# Annotated walk-through: a nanobody against a PRD domain-containing protein

The target is a PRD domain-containing protein from Bacillaceae, possibly one domain of a longer chain.

Target sequence: MKYENLLNQYKSLWQNRQLITDENTPEQVLKMTIQRELLDENAHPRVRKSLYEKFYQAIKRINESTLVAEDKEELISIHIFLMEQLRK

Starting binder, a nanobody (both chains are numbered sequentially as shown, not by an antibody scheme): QVQLVESGGSLVQPGGSLRLSCAASGRTSSLAIMGWFRQAPGKEREFVAAISWYDGSTNYADSAKGRFTLSRDNTKNTVYLQMNSLKPDDTAVYYCAASELFSPYSDPEKYDYWGQGTQVTVSS

Predicted structure:
Amino acid sequence: MKYENLLNQYKSLWQNRQLITDENTPEQVLKMTIQRELLDENAHPRVRKSLYEKFYQAIKRINESTLVAEDKEELISIHIFLMEQLRK
Amino acid sequence: QVQLVESGGSLVQPGGSLRLSCAASGRTSSLAIMGWFRQAPGKEREFVAAISWYDGSTNYADSAKGRFTLSRDNTKNTVYLQMNSLKPDDTAVYYCAASELFSPYSDPEKYDYWGQGTQVTVSS
């Protein structure tokens, strides 16, 4: 239930993104989609934006959105966790 | 690198209980998910349960729901699989696995690290 709501809120901010939904729970869909966005995997490898640029853009979009504070906090927390995993 | 070491497998009678442990060492802060798979002789490796390293959310295969409980000890980088009401069909080598990326819990090809396995035998 928590992740179904968060996924819906994420989709409201990233409306034109194809989700990774096959055989996945809402939690997996949300986290895998955020992971793909941070890695800029939809772009051609030669022109991909850096992890840090994607992270900045994502945090800014969430912070400037009309989502309730609790949803903003959780989405930002997930982005930070994934950033720590990916920045190694 | 991450190393995974399973323990706790043994012979038990039907209806019995076992607790499996998987201790992770190395770059464990890089993990996103950890899970358990099992493989019976002559069968394909089967998903049992997985836990998110982010918030401890768990997911279980249908065969495990209601009987098995997966938990994590954050202070020891260890996950535990509590197995109750064991049946002969649960006989298998149980493998601990981990991934540094979020991926489908049930897809063994998406796990980067594997333990050596621990034998669980349930026989009358």

Every structure and binding outcome below was estimated by computer, from predicted complexes; none has been measured.

Step 1. The first swap is D55E, in the binder's CDR2. In the template, D55 hydrogen-bonds to the target's Y3 and forms a salt bridge with its K31, though it also sits close to E27, which carries the same negative charge. D55E is predicted to be binding-neutral, so the template stays as it is. E55 keeps the bond to Y3 and packs against Y3 and E27, but the K31 salt bridge is gone. Nearby, S52 trades its hydrogen bond with K31 for one with E27. The likely reading is that a longer acid keeps the charge and merely reshuffles the contacts.

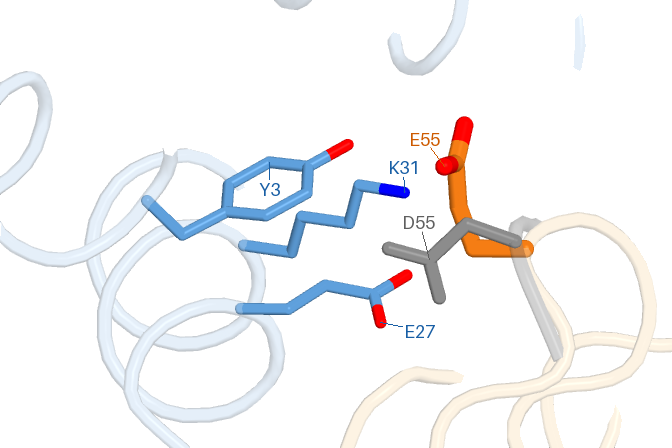
Close-up of D55E, with the old side chain in gray, the new one in orange and target residues Y3, E27 and K31 in blue. These views use one predicted model apiece and draw its polar contacts as dashes; the text counts only contacts that most of the models share.

Step 2. The next swap is S57K, also in CDR2. S57 is a small residue that only grazes Y3 and E27 on the target, and lysine brings length and a positive charge. Annotation for the binder: S57K is predicted to make it bind the target no differently, and S57 stays. K57 does pack against Y3 and E27, but S103 in CDR3 loses its backbone hydrogen bond to Q28. The new contact and the lost one may roughly cancel.

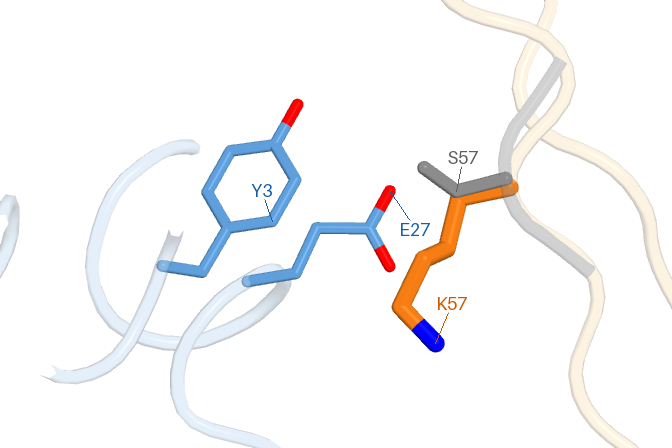
Close-up of S57K, shown with target residues Y3 and E27.

Step 3. The swap is F102E, in CDR3. F102 packs on the target's K31, F81 and L82, and its backbone hydrogen-bonds to Q35. Glutamate replaces a large aromatic ring with a charged chain. Computed for F102E: weaker predicted binding to the target, so the template keeps F102. The model finds no placement of the variant that can be trusted, so there are no new contacts to read. A likely reason is that a charged group is a poor substitute for an aromatic ring beside F81 and L82, even with K31 close by.

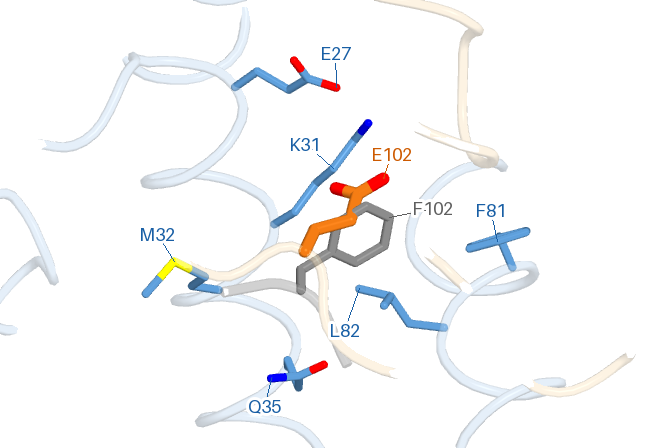
Close-up of F102E, with target residues K31, Q35, F81 and L82 among those drawn.

Step 4. Three swaps come together: L31I/D55T/L101V. L31 in CDR1 gives a backbone hydrogen bond to Q85. D55 holds Y3 and K31, as in step 1. L101 in CDR3 packs on Q35. L31I/D55T/L101V is a predicted loss for binding, and none of the three is kept. No dependable pose emerges, so the contacts cannot say which swap matters most. D55T removes the negative charge that faces K31, which may contribute, but the trio does not isolate it.

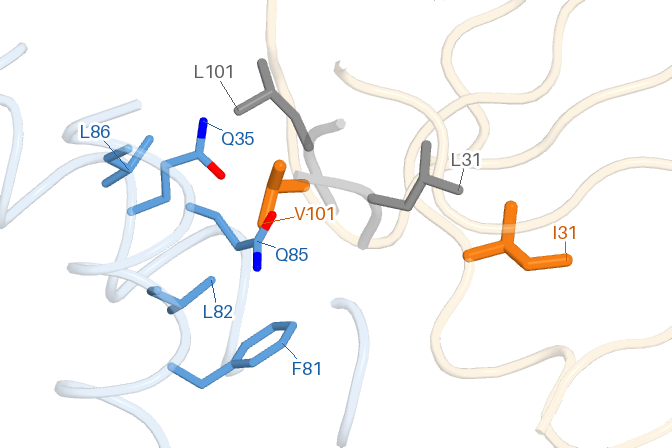
Close-up of L101V and L31I, with target residues Q35, F81, L82, Q85 and L86.

Step 5. The pair is R27H/Y105R. R27 in CDR1 lies close to the target's K88, positive facing positive. Y105 in CDR3 hydrogen-bonds to E27 and packs on Q28. On paper, R27H eases a repulsion and Y105R sets a positive charge near an acid. Annotation for the binder: R27H/Y105R is expected to make it bind the target worse, and the template is unchanged. The variant has no reliable pose. Losing the tyrosine's combined packing and hydrogen bonding is one possible cause, but the two swaps cannot be separated here.

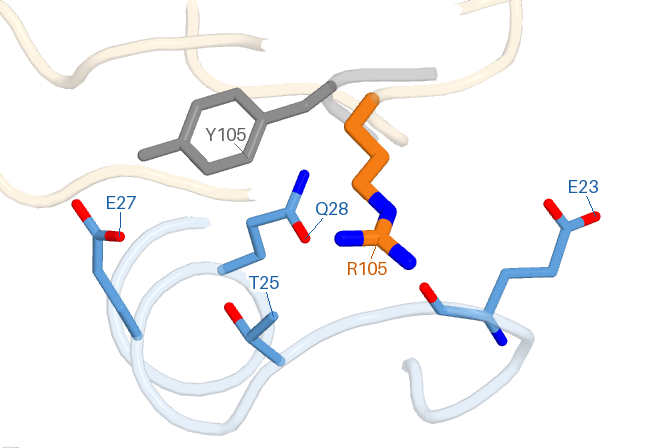
Close-up of Y105R, with target residues E23, T25, E27 and Q28.

Step 6. The swap is S103I, in CDR3. S103 meets the target through its backbone, which hydrogen-bonds to Q28; its side chain has no listed contact. Isoleucine makes that side chain larger and nonpolar. Computed for S103I: tighter predicted binding to the target, so I103 joins the template. The backbone bond to Q28 survives, and N59 in CDR2 gains a hydrogen bond to E27. That extra bond may help, but the contacts show no direct role for the isoleucine side chain.

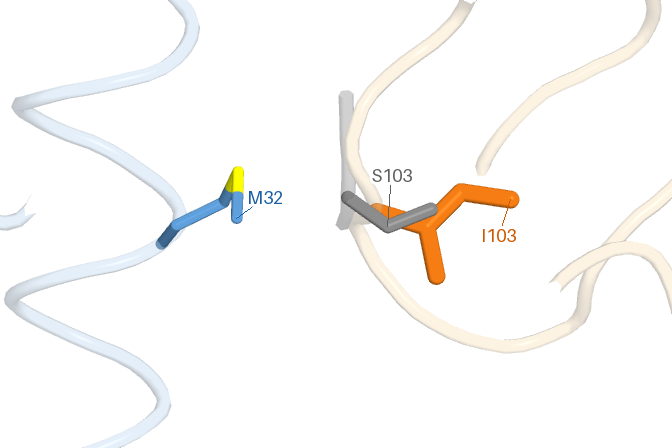
Close-up of S103I, shown with target residue M32.

Step 7. The swap is S29D, in CDR1. S29 touches the target through a backbone hydrogen bond to Q85, and the positively charged K88 is nearby. S29D is predicted to be binding-neutral, and the template keeps S29. D29 holds the Q85 bond, adds a backbone hydrogen bond to K88 and forms a salt bridge with K88. Meanwhile D55 loses a salt bridge with K2. One charge pair gained for another lost would fit an unchanged result.

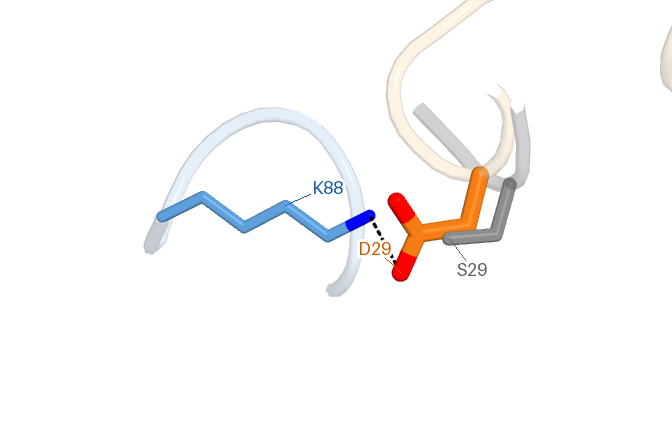
Close-up of S29D, shown with target residue K88.

Step 8. The swap is S52T, in CDR2. S52 hydrogen-bonds to the target's K31. Threonine keeps the hydroxyl and adds one methyl group, so this looks like a mild change. Annotation for the binder: S52T is predicted to make it bind the target far worse, and S52 stays. The complex has no well-defined pose. Since the hydroxyl is still present, the added bulk is the more likely problem, though no contacts are available to confirm it.

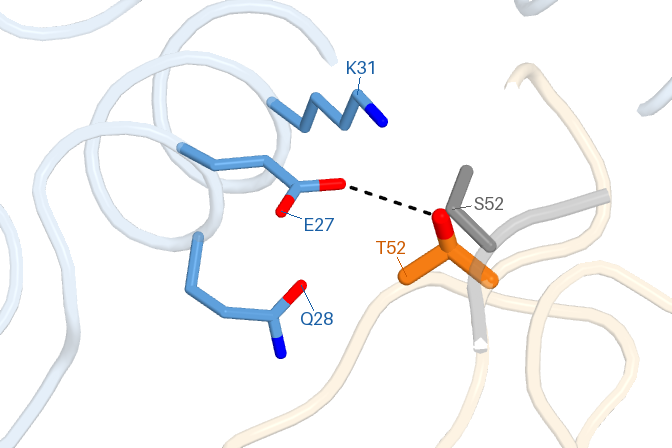
Close-up of S52T, with target residues E27, Q28 and K31.

Step 9. The swap is S30R, in CDR1. S30 just brushes Q85 and K88 on the target, and arginine offers a long, positively charged chain. Computed for S30R: essentially unaltered predicted binding to the target, so S30 remains. The R30 side chain hydrogen-bonds to the backbone of Q85 and R87, but it also sits near K88, which has the same charge. Those new bonds may be offset by the repulsion.

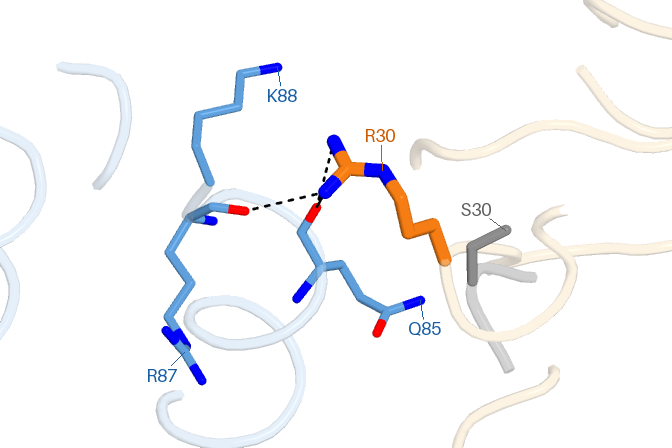
Close-up of S30R, with target residues Q85, R87 and K88.

Step 10. Three swaps are made at once: R27Q/Y54W/Y105S. In the current template R27 has only slight contact with K88. Y54 in CDR2 hydrogen-bonds to E74 and S77 and packs on S77, I78 and F81. Y105 hydrogen-bonds to E27 and packs on Q28. R27Q/Y54W/Y105S is a large predicted loss for binding, and all three are dropped. No pose is reliable enough to interpret. Y54W removes a phenol hydroxyl and Y105S removes an aromatic ring; either could hurt, and the trial does not tell them apart.

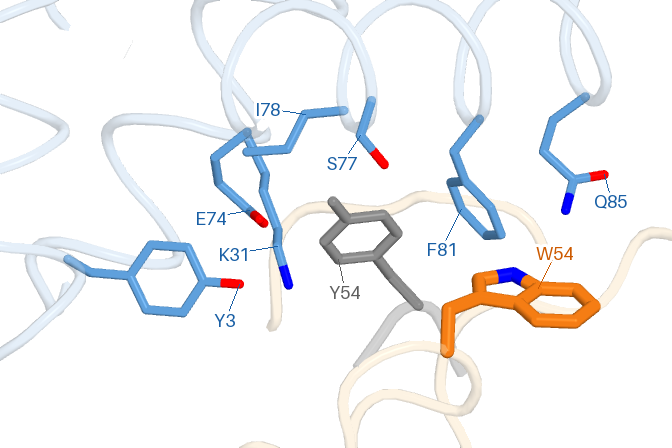
Close-up of Y54W, with target residues E74, S77, I78 and F81 among those drawn.

Step 11. The pair is S30R/S57H. S30R is the swap from step 9, here joined by histidine at position 57, where serine only skims Y3 and E27. Annotation for the binder: S30R/S57H is predicted to make it bind the target better, and both enter the template. R30 hydrogen-bonds to the backbone of Q85, while H57 packs on Y3 and E27. Because S30R alone was neutral on this same template, the gain probably depends on H57, either by itself or together with R30. An aromatic ring beside Y3 is plausible chemistry for that.

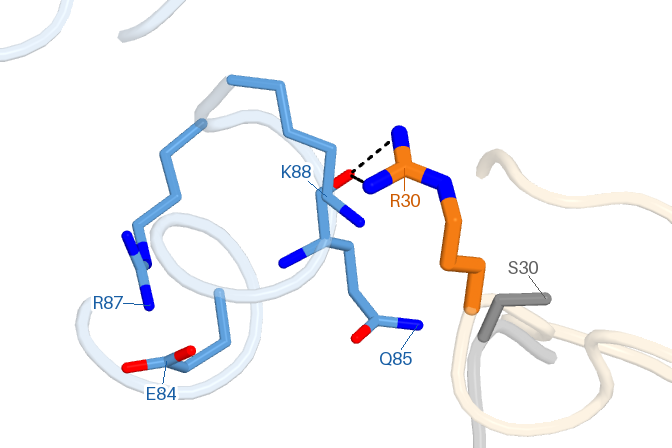
Close-up of S30R, with target residues E84, Q85, R87 and K88.

Step 12. Three swaps arrive together: S29D/A32V/W53S. S29 gives its backbone hydrogen bond to Q85, A32 in CDR1 has only marginal contact with F81, and so does W53 in CDR2, despite its size. Computed for S29D/A32V/W53S: tighter predicted binding to the target, and all three are carried forward. D29 now makes a backbone hydrogen bond and a salt bridge to K88, V32 packs on F81 and Q85, and S53 touches F81 as little as W53 did. R30 loses its bond to Q85. The extra nonpolar contact and the charge pair may both help, but credit belongs to the set.

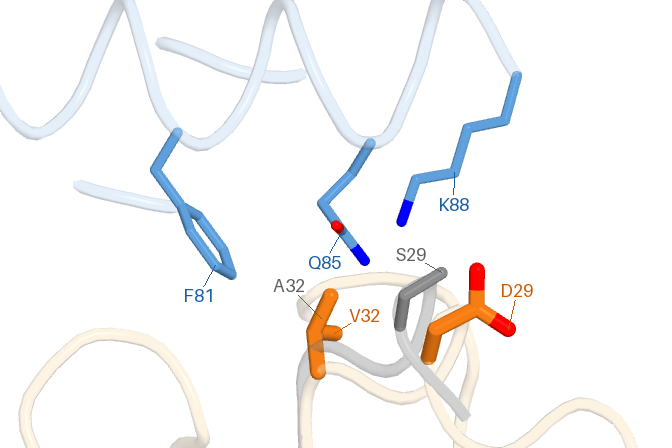
Close-up of S29D and A32V, with target residues F81, Q85 and K88.

Step 13. The trio is S52A/L101D/Y105V. S52 hydrogen-bonds to K31, L101 packs on Q35, and Y105 hydrogen-bonds to E27 while packing on E27 and Q28. S52A/L101D/Y105V is a large predicted loss for binding, and the template stands. The model gives no steady arrangement to examine. S52A and Y105V each remove a hydroxyl, and L101D puts a charge where a nonpolar side chain was. Any of these might be costly, and their shares are unknown.

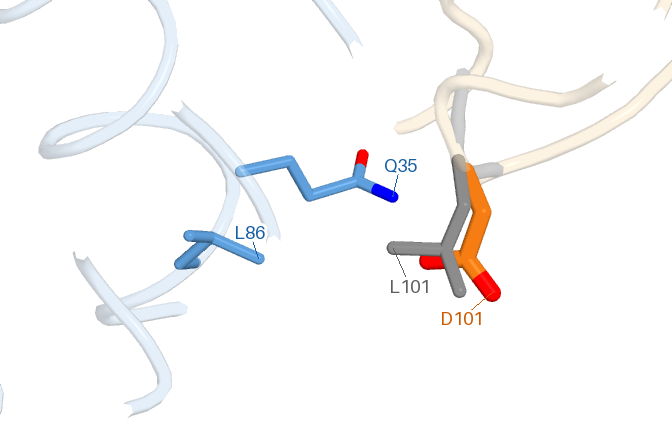
Close-up of L101D, with target residues Q35 and L86.

Step 14. The swap is F102N, back in CDR3. In the current template F102 packs on K31, M32, F81 and L82, and its backbone bonds to Q35. Asparagine is small and polar but uncharged. Annotation for the binder: F102N is predicted to make it bind the target far worse, so F102 stays. Again no pose can be relied on. Asparagine carries no charge, so charge alone cannot explain the trouble at this position; the loss of a large nonpolar ring is the likelier reason.

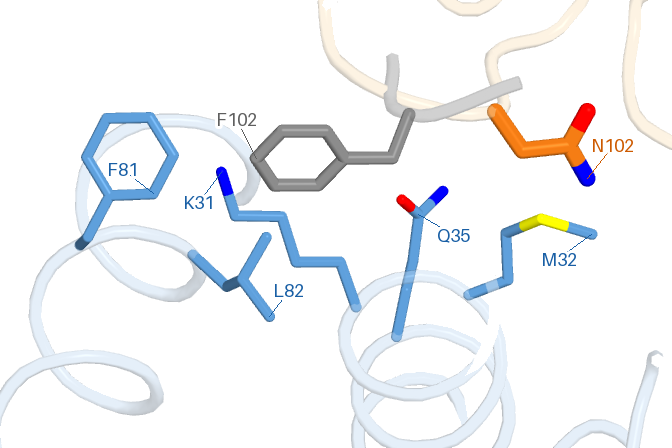
Close-up of F102N, with target residues K31, M32, Q35, F81 and L82.

Step 15. The swap is R30P, in CDR1. In the current template R30 makes only light contact with Q85 and K88. Proline removes the charge and stiffens the backbone. Computed for R30P: far weaker predicted binding to the target, and R30 remains. P30 has no lasting contact and the whole pose shifts: V32 comes away from F81 and Q85, and S52 loses K31, while Y54 picks up K31, D55 picks up Q28 and H57 moves onto T25. Proline's rigidity may disturb the loop, which would explain harm well beyond R30's own contacts.

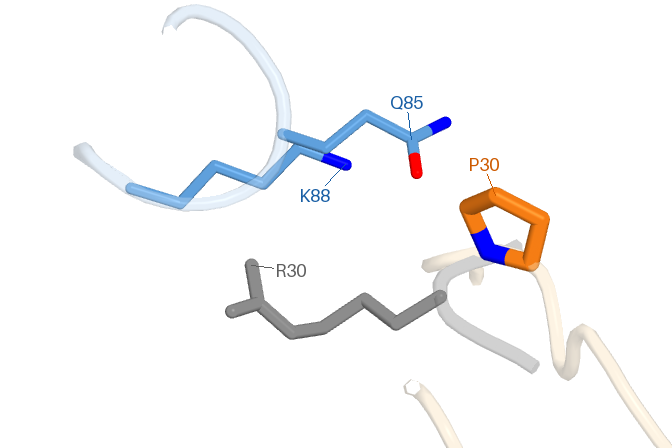
Close-up of R30P, with target residues Q85 and K88.

Step 16. The swap is G56D, in CDR2. G56 has no stable contact with the target, and aspartate adds a side chain and a negative charge. G56D is a predicted gain for binding, and D56 joins the template. D56 makes no stable contact either, so the contacts do not explain the improvement.

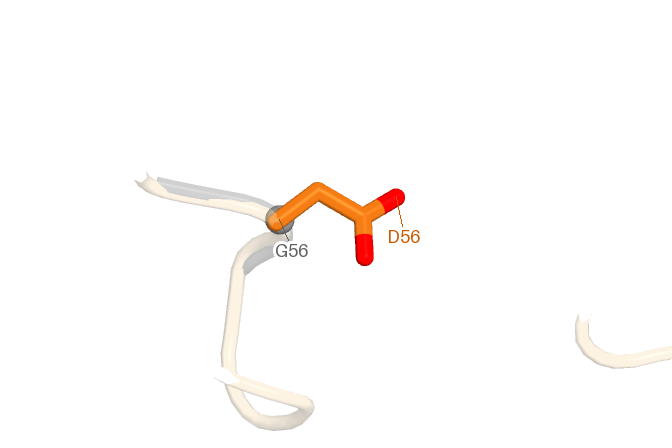
Close-up of G56D, where no target residue is close enough to be drawn.

Step 17. The swap is H57S, which restores the original serine in CDR2. H57 packs on Y3 and E27. Annotation for the binder: H57S is predicted to make it bind the target worse, so H57 is retained. S57 only skims Y3, E27 and K31, and F102 loses its packing on M32. This swap tests position 57 alone, and it suggests that the histidine's larger, aromatic side chain earns its place in this template.

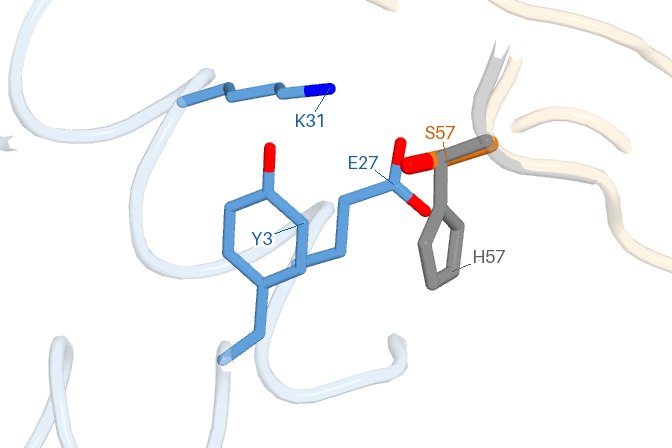
Close-up of H57S, with target residues Y3, E27 and K31.

Step 18. The swap is D55Y, in CDR2. D55 hydrogen-bonds to Y3 and forms a salt bridge with K31. Tyrosine gives up the charge for a large aromatic ring. Computed for D55Y: unaltered predicted binding to the target, and D55 stays. Y55 packs on M1 instead. Around it, S52 gains a hydrogen bond to E27 and S53 gains contacts with K31 and F81, while D29 loses its salt bridge with K88, Y54 its bond to E74 and N59 its bond to E27. Gains and losses across the interface may balance.

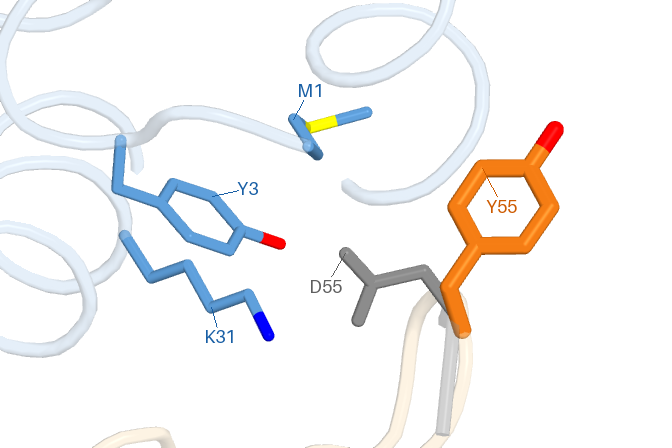
Close-up of D55Y, with target residues M1, Y3 and K31.

Step 19. The swap is F102V, in CDR3. F102 packs on K31, M32, F81 and L82, with its backbone bonded to Q35. Valine stays nonpolar but is much smaller and has no ring. F102V is a large predicted loss for binding, and F102 is kept. V102 retains the backbone bond to Q35 and packs on K31, M32 and Q35, but no longer reaches F81 or L82. Being nonpolar is apparently not enough; the size of the side chain seems to matter too.

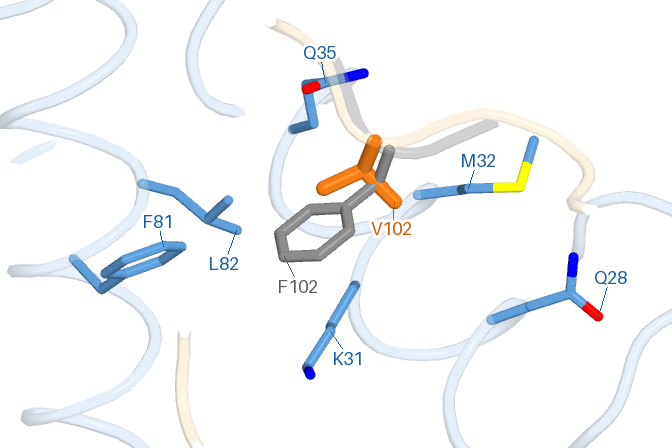
Close-up of F102V, with target residues K31, M32, Q35, F81 and L82 among those drawn.

The best design overall is the template left by step 16. It carries S29D, S30R, A32V, W53S, G56D, S57H and S103I, and its predicted binding is far better than the starting binder's.

Final binder sequence: QVQLVESGGSLVQPGGSLRLSCAASGRTDRLVIMGWFRQAPGKEREFVAAISSYDDHTNYADSAKGRFTLSRDNTKNTVYLQMNSLKPDDTAVYYCAASELFIPYSDPEKYDYWGQGTQVTVSS

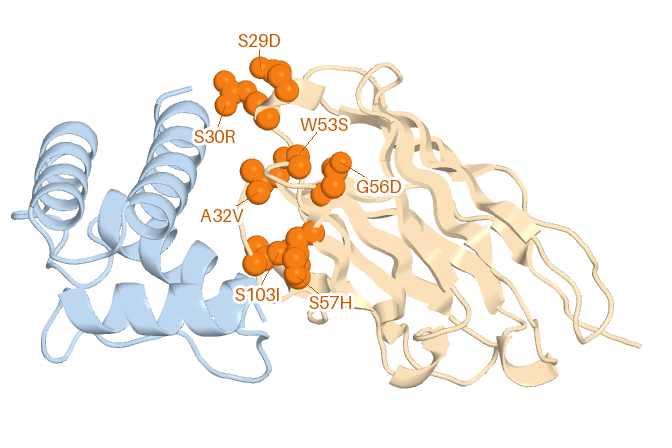
The whole final complex, with the target in pale blue, the binder in pale orange and the side chains that differ from the start as orange spheres.

What this target wants from a binder

The predictions most clearly favor a large aromatic side chain at position 102, set against the target's K31, M32, F81 and L82. Glutamate, asparagine and valine all fare worse there, so neither a polar group nor a small nonpolar one will do. Other aromatics were not tried.

In CDR2, the predictions favor keeping S52 by K31, since even threonine is costly, and placing histidine at 57 against Y3 and E27. Lysine at 57 brought no gain in the starting binder. Position 55 is more forgiving: glutamate and tyrosine are both neutral, so its salt bridge with K31 looks replaceable. D56 helps for reasons the contacts do not show.

In CDR1, an acid at 29 can pair with K88, though it was neutral alone and improved the binder only alongside V32 and S53. Arginine at 30 was likewise neutral alone, but proline there is best avoided. In CDR3, isoleucine at 103 is favored while its backbone still bonds to Q28.

Y54, L101 and Y105 all contact the target and were changed only within losing groups. Keeping them is the cautious choice, not a proven need.